Client: The target is succinate dehydrogenase from Jannaschia: MRHEILLLPLALAACDTALGTEVSRAAAKSAVNPILAARFPGLPLEPATNCVIDNATGSEIVTLAGVAATGAAPDDTTMRIVLDIVRRPATIECIAAEGLPVLLQTL

The starting binder is: SNNEEEDEEIIEELIETITEILKLIKKMKKNGKSKKDQEKLVKLALKAIKIAIKLAKKAGEKDAAEAVLLIIVKAL

Predicted starting complex, target first:
């Protein structure tokens, strides 16, 4: 398609709402995963982590990616960020919709 | 009508939905997991979570939806 120029305005709008990159999201997942594993045993980690990242703000993703880059264990501030995202209604609905089918298949 | 009476109706609906979920989980563990039962469980779980979000919004129970999710996960 020769209309890539017409997509530039939409891409700029998407960049304004998507503050993280695929790399930042992947790094942020590595910070989130151990917190969910420790706090919510039995939760299917892959879909739950994806739901947390999908419902995080761009600034939260950048913060979590920064923690992951240090290699340090999560501190209290990082845990509060993740738990705050988990408690959002959209995140809980996402985890139920995406996570419960995974749990049911492994039973 | 009364806020307290409406809150009681929401709580009763939530308890009934959670009870149905737990009965279904028990059935699935006893009789094996059919595809139909699995789909029903996911639908009931989402219903319970939506009721809990409504209760959290109305009565200030901020953790109700998380609590419902954890009850279901632990029962599985």
């Amino acid at each position: 398609m020769r209309h890539e120029i017409l997509l530039l305005p939409l891409a700029l709008a998407a960049c304004d709402t998507a503050l993280g990159t695929e790399v930042s999201r992947a790094a942020a997942k590595s910070a989130v995963n151990p917190i969910l594993a420790a706090r919510f045993p039995g939760l299917p980690l892959e879909p739950a982590t994806n739901c947390v990242i999908d419902n995080a703000t761009g600034s939260e993703i950048v913060t979590l990616a920064g923690v992951a880059a240090t290699g340090a264990a999560p501190d209290d501030t990082t845990m509060r960020i993740v738990l705050d995202i988990v408690r959002r209604p959209a995140t809980i609905e996402c985890i139920a919709a995406e996570g419960l089918p995974v749990l049911l298949q492994t039973l | 009508s009364n806020n307290e009476e409406e809150d009681e109706e929401i709580i009763e609906e939530l308890i009934e939905t959670i009870t149905e979920i737990l009965k279904l989980i028990k059935k699935m563990k006893k009789n094996g997991k059919s595809k139909k039962d699995q789909e029903k469980l996911v639908k009931l779980a989402l219903k319970a979570i939506k009721i809990a979000i409504k209760l959290a919004k109305k009565a200030g129970e901020k953790d109700a939806a998380e609590a419902v999710l954890l009850i279901i996960v632990k029962a599985l």

Consultant: All structures and changes in binding here are predictions, not measurements.

Client: Binder Val73, in helix 3, touches target Gly42, Leu43 and Leu103. How does serine in its place affect recognition?

Consultant: Predicted recognition suffers badly, and no reliable pose emerges. A small polar side chain probably leaves this greasy patch poorly covered.

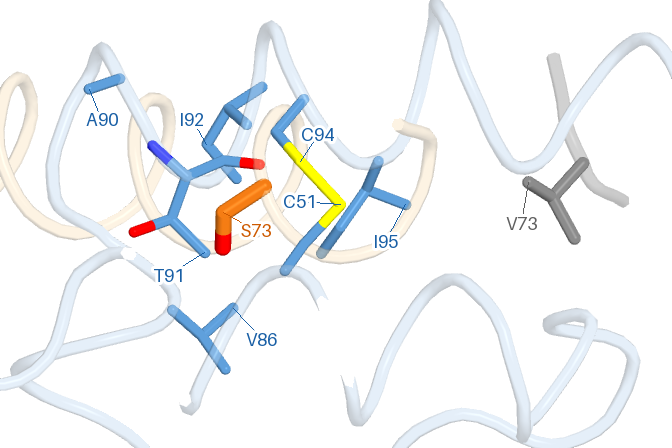
Serine in place of Val73, overlaid on the earlier pose, with the old side chain gray, the new orange, and target residues including Val86, Ile92 and Ile95 blue. Only one of the repeated predictions is pictured each time, with dashes for its possible hydrogen bonds; the discussion ignores those that don't recur across predictions.

Client: Would histidine in place of Gln38, which meets target Leu104 from helix 2, help or hurt?

Consultant: It is predicted to hurt, leaving the binder's placement uncertain. A rigid ring may fit less easily than flexible glutamine.

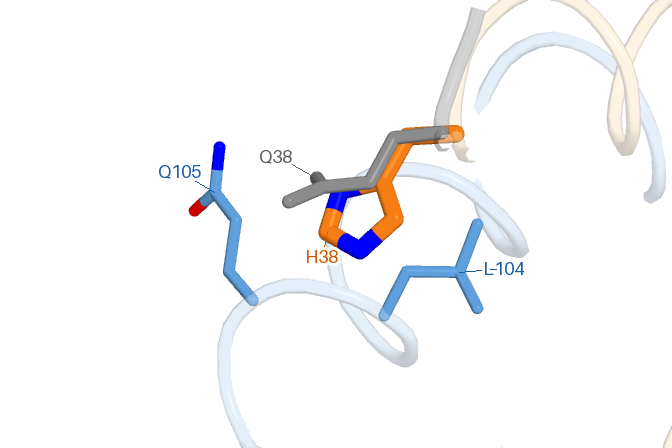
Histidine in place of Gln38, with target Leu104 and Gln105.

Client: Binder Ile49, in helix 2, rests against target Ile92. With tryptophan there, is it a worse binder than the template, our best so far?

Consultant: Yes, predicted binding is far worse. No convincing complex forms, perhaps because the bulky rings hold the helices apart.

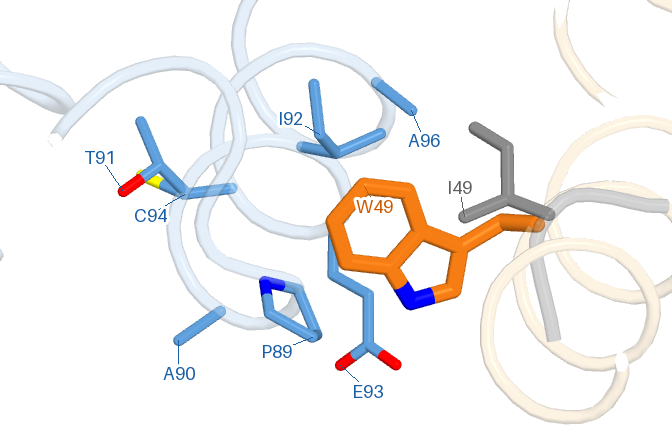
Tryptophan in place of Ile49, overlaid on the earlier pose, with target Ile92 and Glu93.

Client: Binder Leu69, in helix 3, contacts target Ile92, Ile95 and Ala96. Would lysine in its place mature affinity?

Consultant: No, it sharply erodes predicted affinity, with no dependable pose. Burying a charge among those nonpolar residues is probably costly.

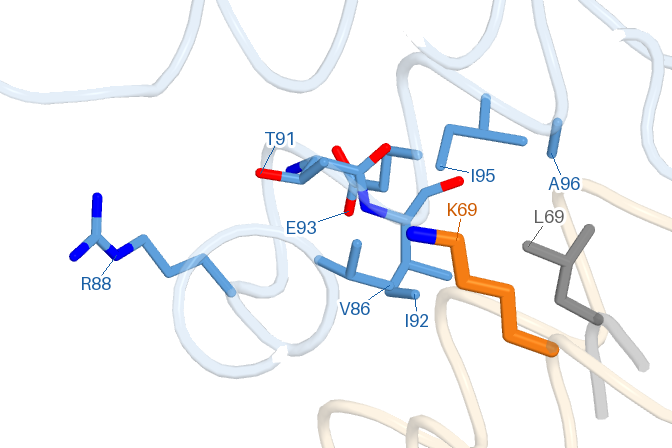
Lysine in place of Leu69, overlaid on the earlier pose, with target Ile92, Ile95 and Ala96.

Client: Binder Glu66, in helix 3, forms a salt bridge with target Arg87. What does histidine there do to recognition?

Consultant: Modelled recognition suffers, and the docking becomes uncertain. Histidine, being mostly neutral, presumably cannot replace the acid's attraction to arginine.

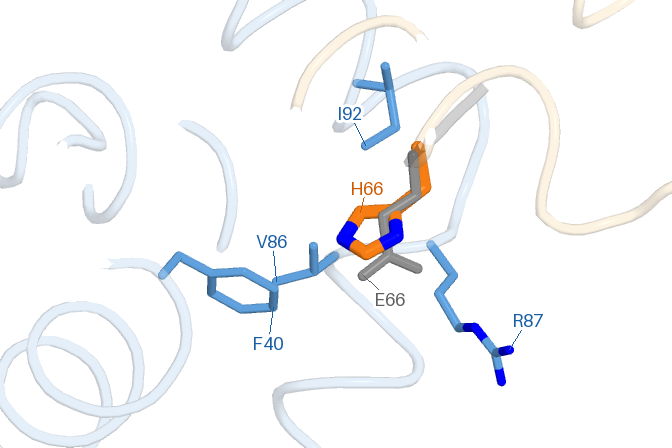
Histidine in place of Glu66, with target Phe40 and Arg87.

Client: Would isoleucine in place of Val73, against target Gly42, Leu43 and Leu103, help or hurt?

Consultant: It helps in the prediction, so this becomes the template. Ile73 keeps both target leucines and trades Gly42 for Phe40; its extra carbon probably fills the hydrophobic patch better. Elsewhere, binder Asp63 and Glu66 gain salt bridges to target Arg87 and Arg39 respectively, and binder Ile53 takes over from Ile49 against target Ile92.

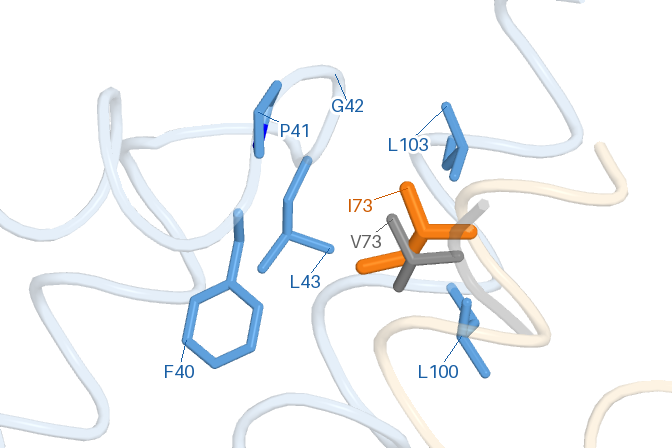
Isoleucine in place of Val73, with target Phe40, Leu43 and Leu103.

Client: Binder Ala45, in helix 2, just grazes target Leu100. Is the binder worse with proline there?

Consultant: Yes, it is expected to bind far worse, and no clear pose emerges. Proline may crowd a tight space and distort the middle of the helix.

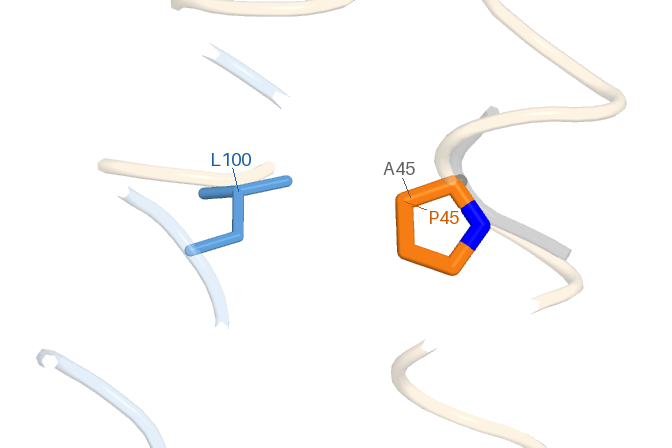
Proline in place of Ala45, with target Leu100.

Client: Binder Leu69 now touches target Phe40, Ile92, Ile95, Ala96 and Leu100. Would proline there count as affinity-maturing?

Consultant: No, computed affinity falls steeply, without a trustworthy pose. As with lysine, a central hydrophobic contact is probably lost, and proline may also bend helix 3.

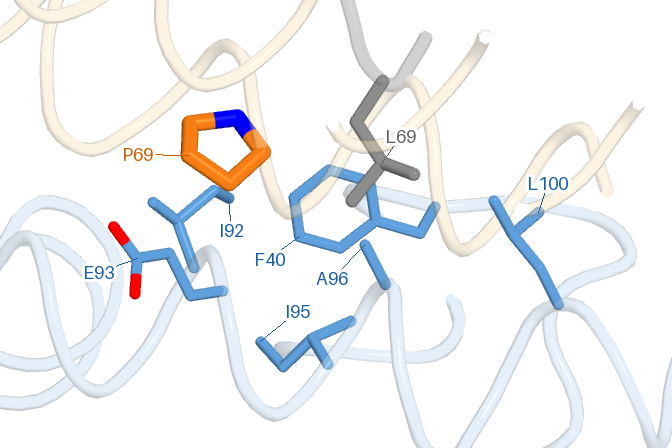
Proline in place of Leu69, overlaid on the earlier pose, with target Phe40, Ile95 and Leu100.

Client: I wonder how isoleucine in place of Leu70, which meets target Phe40 from helix 3, affects recognition.

Consultant: Predicted recognition looks essentially the same, so the template keeps leucine. Isoleucine touches the same ring, as seems reasonable for a similarly sized hydrophobic residue.

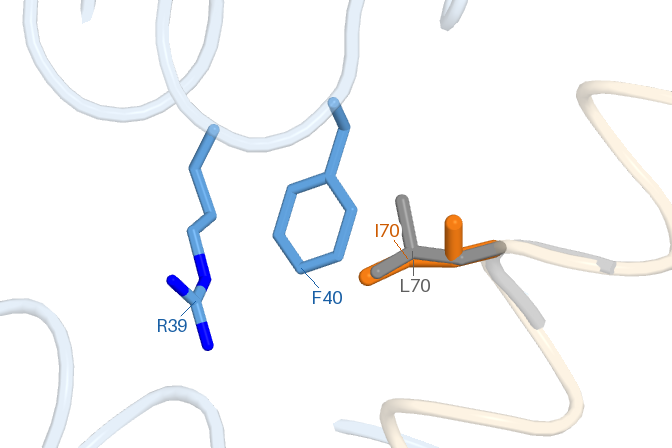
Isoleucine in place of Leu70, with target Arg39 and Phe40.

Client: This step puts valine in place of Met28, which brushes target Leu104 from helix 1, and alanine in place of Val42, which contacts target Pro101 from helix 2. Help or hurt?

Consultant: The pair hurts predicted binding greatly and leaves no reliable pose. Both side chains shrink, possibly loosening the packing, but neither mutation can be blamed individually.

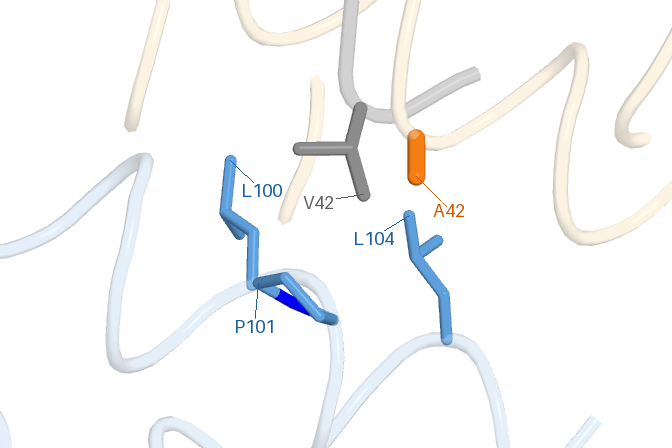
Alanine in place of Val42, with target Leu100, Pro101 and Leu104.

Client: Binder Lys50, in helix 2, touches target Glu93, and binder Ile72, in helix 3, touches target Leu100. Is binding worse with asparagine in place of Lys50 and leucine in place of Ile72?

Consultant: Yes, far worse in the prediction, with the placement unresolved. Losing a positive charge near glutamate could matter, as could reshaping the hydrophobic contact; this step cannot separate them.

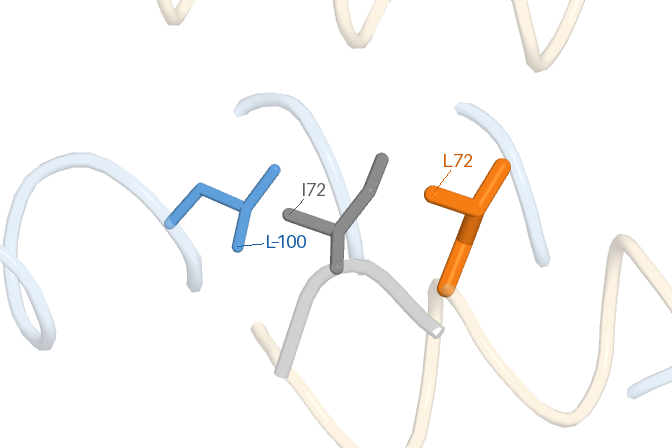
Leucine in place of Ile72, overlaid on the earlier pose, with target Leu100.

Client: Would alanine in place of Leu41, a helix 2 contact with target Leu104, mature affinity?

Consultant: No, expected affinity drops sharply, although alanine still touches Leu104. Binder Met28, Lys33 and Ile49 even gain contacts with target Leu107, the Gln105 backbone and Ile92 respectively, while binder Ile53 leaves Ile92. These shifts do not readily explain the drop; perhaps leucine's bulk supports the local packing.

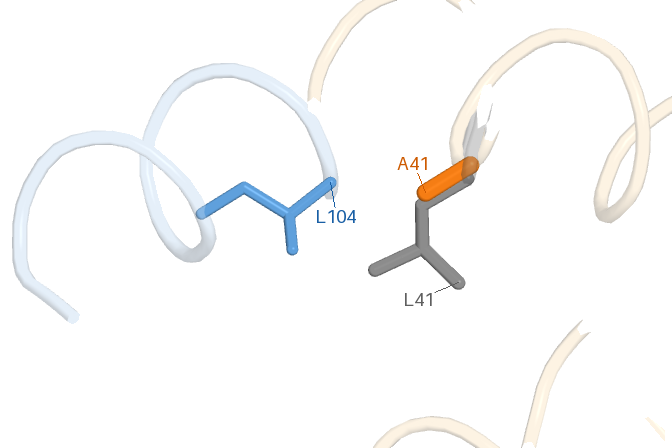
Alanine in place of Leu41, with target Leu104.

Client: Binder Ala65, early in helix 3, lies against target Ile92. Could you explain the effect of proline there on recognition?

Consultant: Predicted recognition improves, and Pro65 joins Ile73 in the template. It still touches target Ile92, so contacts alone offer no explanation. Proline is often tolerated in a helix's first turn and may steady this one.

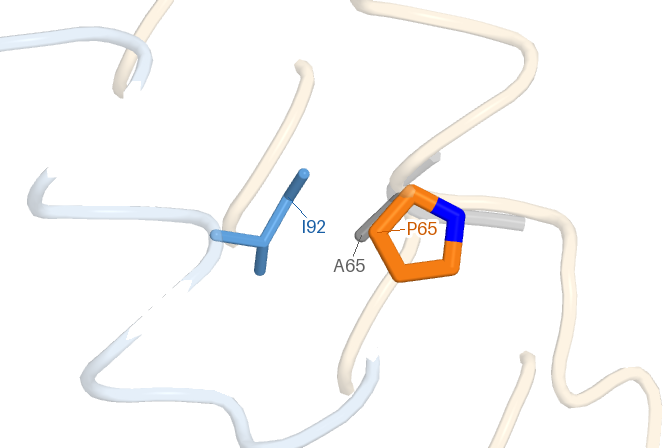
Proline in place of Ala65, with target Ile92.

Client: Binder Leu70 now only skims target Arg39, Phe40 and Pro41. Would isoleucine help or hurt on this template?

Consultant: Neither, really, by prediction, so leucine stays. Isoleucine settles against target Phe40, but that apparently adds little.

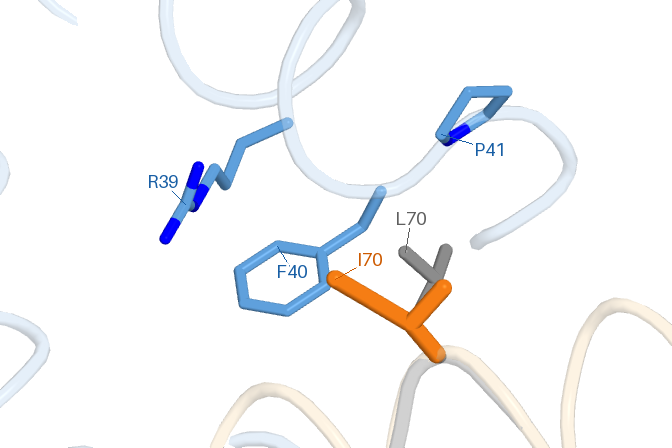
Isoleucine in place of Leu70, with target Arg39, Phe40 and Pro41.

Client: Starting from those same light contacts, is the binder worse with phenylalanine in place of Leu70?

Consultant: Yes, modelled binding is far worse. The ring reaches target Phe40 and Leu43, but binder Leu69 swaps target Phe40 for Ile92, and binder Lys50 and Ile53 lose their respective contacts with target Glu93 and Ile92. The larger side chain may push its neighbours out of position.

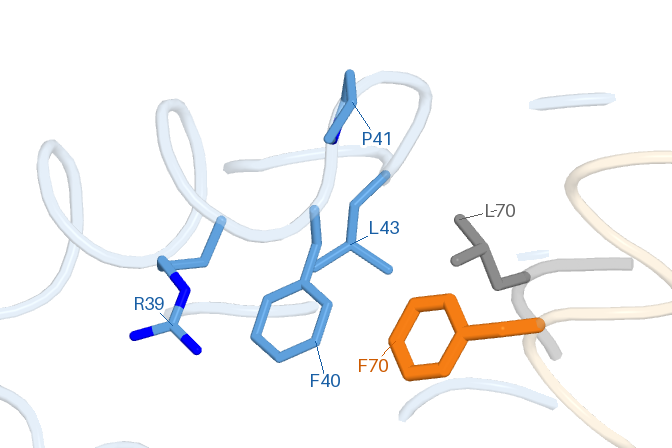
Phenylalanine in place of Leu70, with target Phe40 and Leu43.

Client: Take glycine in place of Ile15, in helix 1 with no lasting target contact, plus isoleucine in place of Leu70, which skims target Arg39, Phe40 and Pro41. Does that mature affinity?

Consultant: Yes, predicted affinity rises, and both mutations enter the template. Binder Ile70 meets target Phe40, and binder Lys50's contact with target Glu93 becomes a salt bridge. Isoleucine alone makes little difference, which points to Gly15 or the combination, though the contacts do not show how glycine would help.

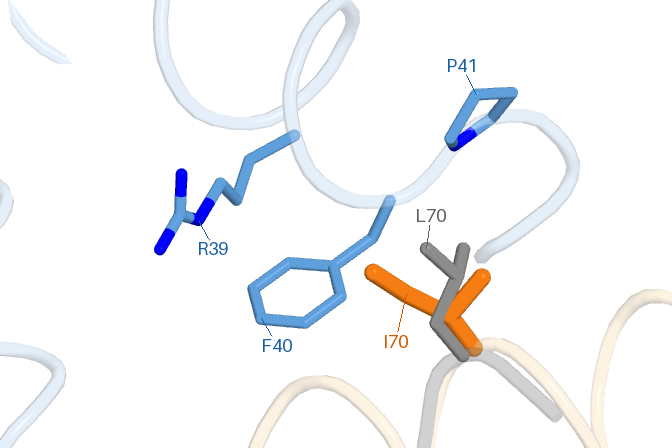
Isoleucine in place of Leu70, with target Arg39, Phe40 and Pro41.

Client: How does leucine in place of Ala45, which lightly touches target Leu100, affect recognition?

Consultant: Computed recognition suffers greatly, with no credible pose. Together with the proline result, this suggests the position needs a small, helix-friendly residue.

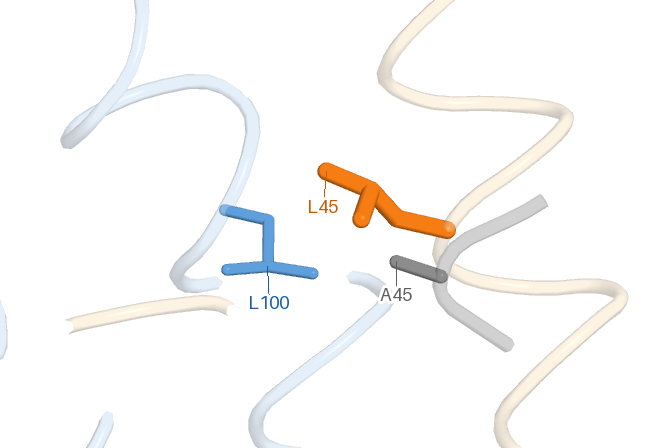
Leucine in place of Ala45, with target Leu100.

Client: Which design is best overall?

Consultant: The one carrying Gly15, Pro65, Ile70 and Ile73. It is predicted to bind far better than the start, with a confidently modelled interface: SNNEEEDEEIIEELGETITEILKLIKKMKKNGKSKKDQEKLVKLALKAIKIAIKLAKKAGEKDAPEAVLIIIIKAL

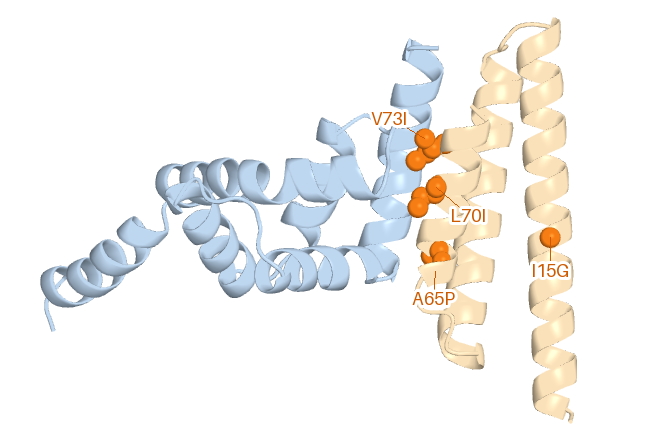
The final complex, with the target pale blue, the binder pale orange and the changed side chains as orange spheres.

Client: What does this target want from a binder?

Consultant: The predictions favor a closely fitted aliphatic face on helices 2 and 3. Binder Leu69 covers target Phe40, Ile95, Ala96 and Leu100, while binder Ile73 fills the patch around target Phe40, Leu43 and Leu103. Binder Leu41 lies against target Leu104, Pro65 against target Ile92, and isoleucine or leucine suits position 70, beside target Phe40.

Around that face, they favor complementary polar groups: acids at binder positions 63 and 66 near target Arg39 and Arg87, Lys50 opposite target Glu93, and Lys33 hydrogen-bonding to the backbone at the target's C-terminal end.

They disfavor lysine at 69 or serine at 73, large rings at 49 or 70, histidine at 38 or 66, shrinking Leu41 and enlarging Ala45. Proline is favored near the start of helix 3, but not mid-helix at 45 or 69.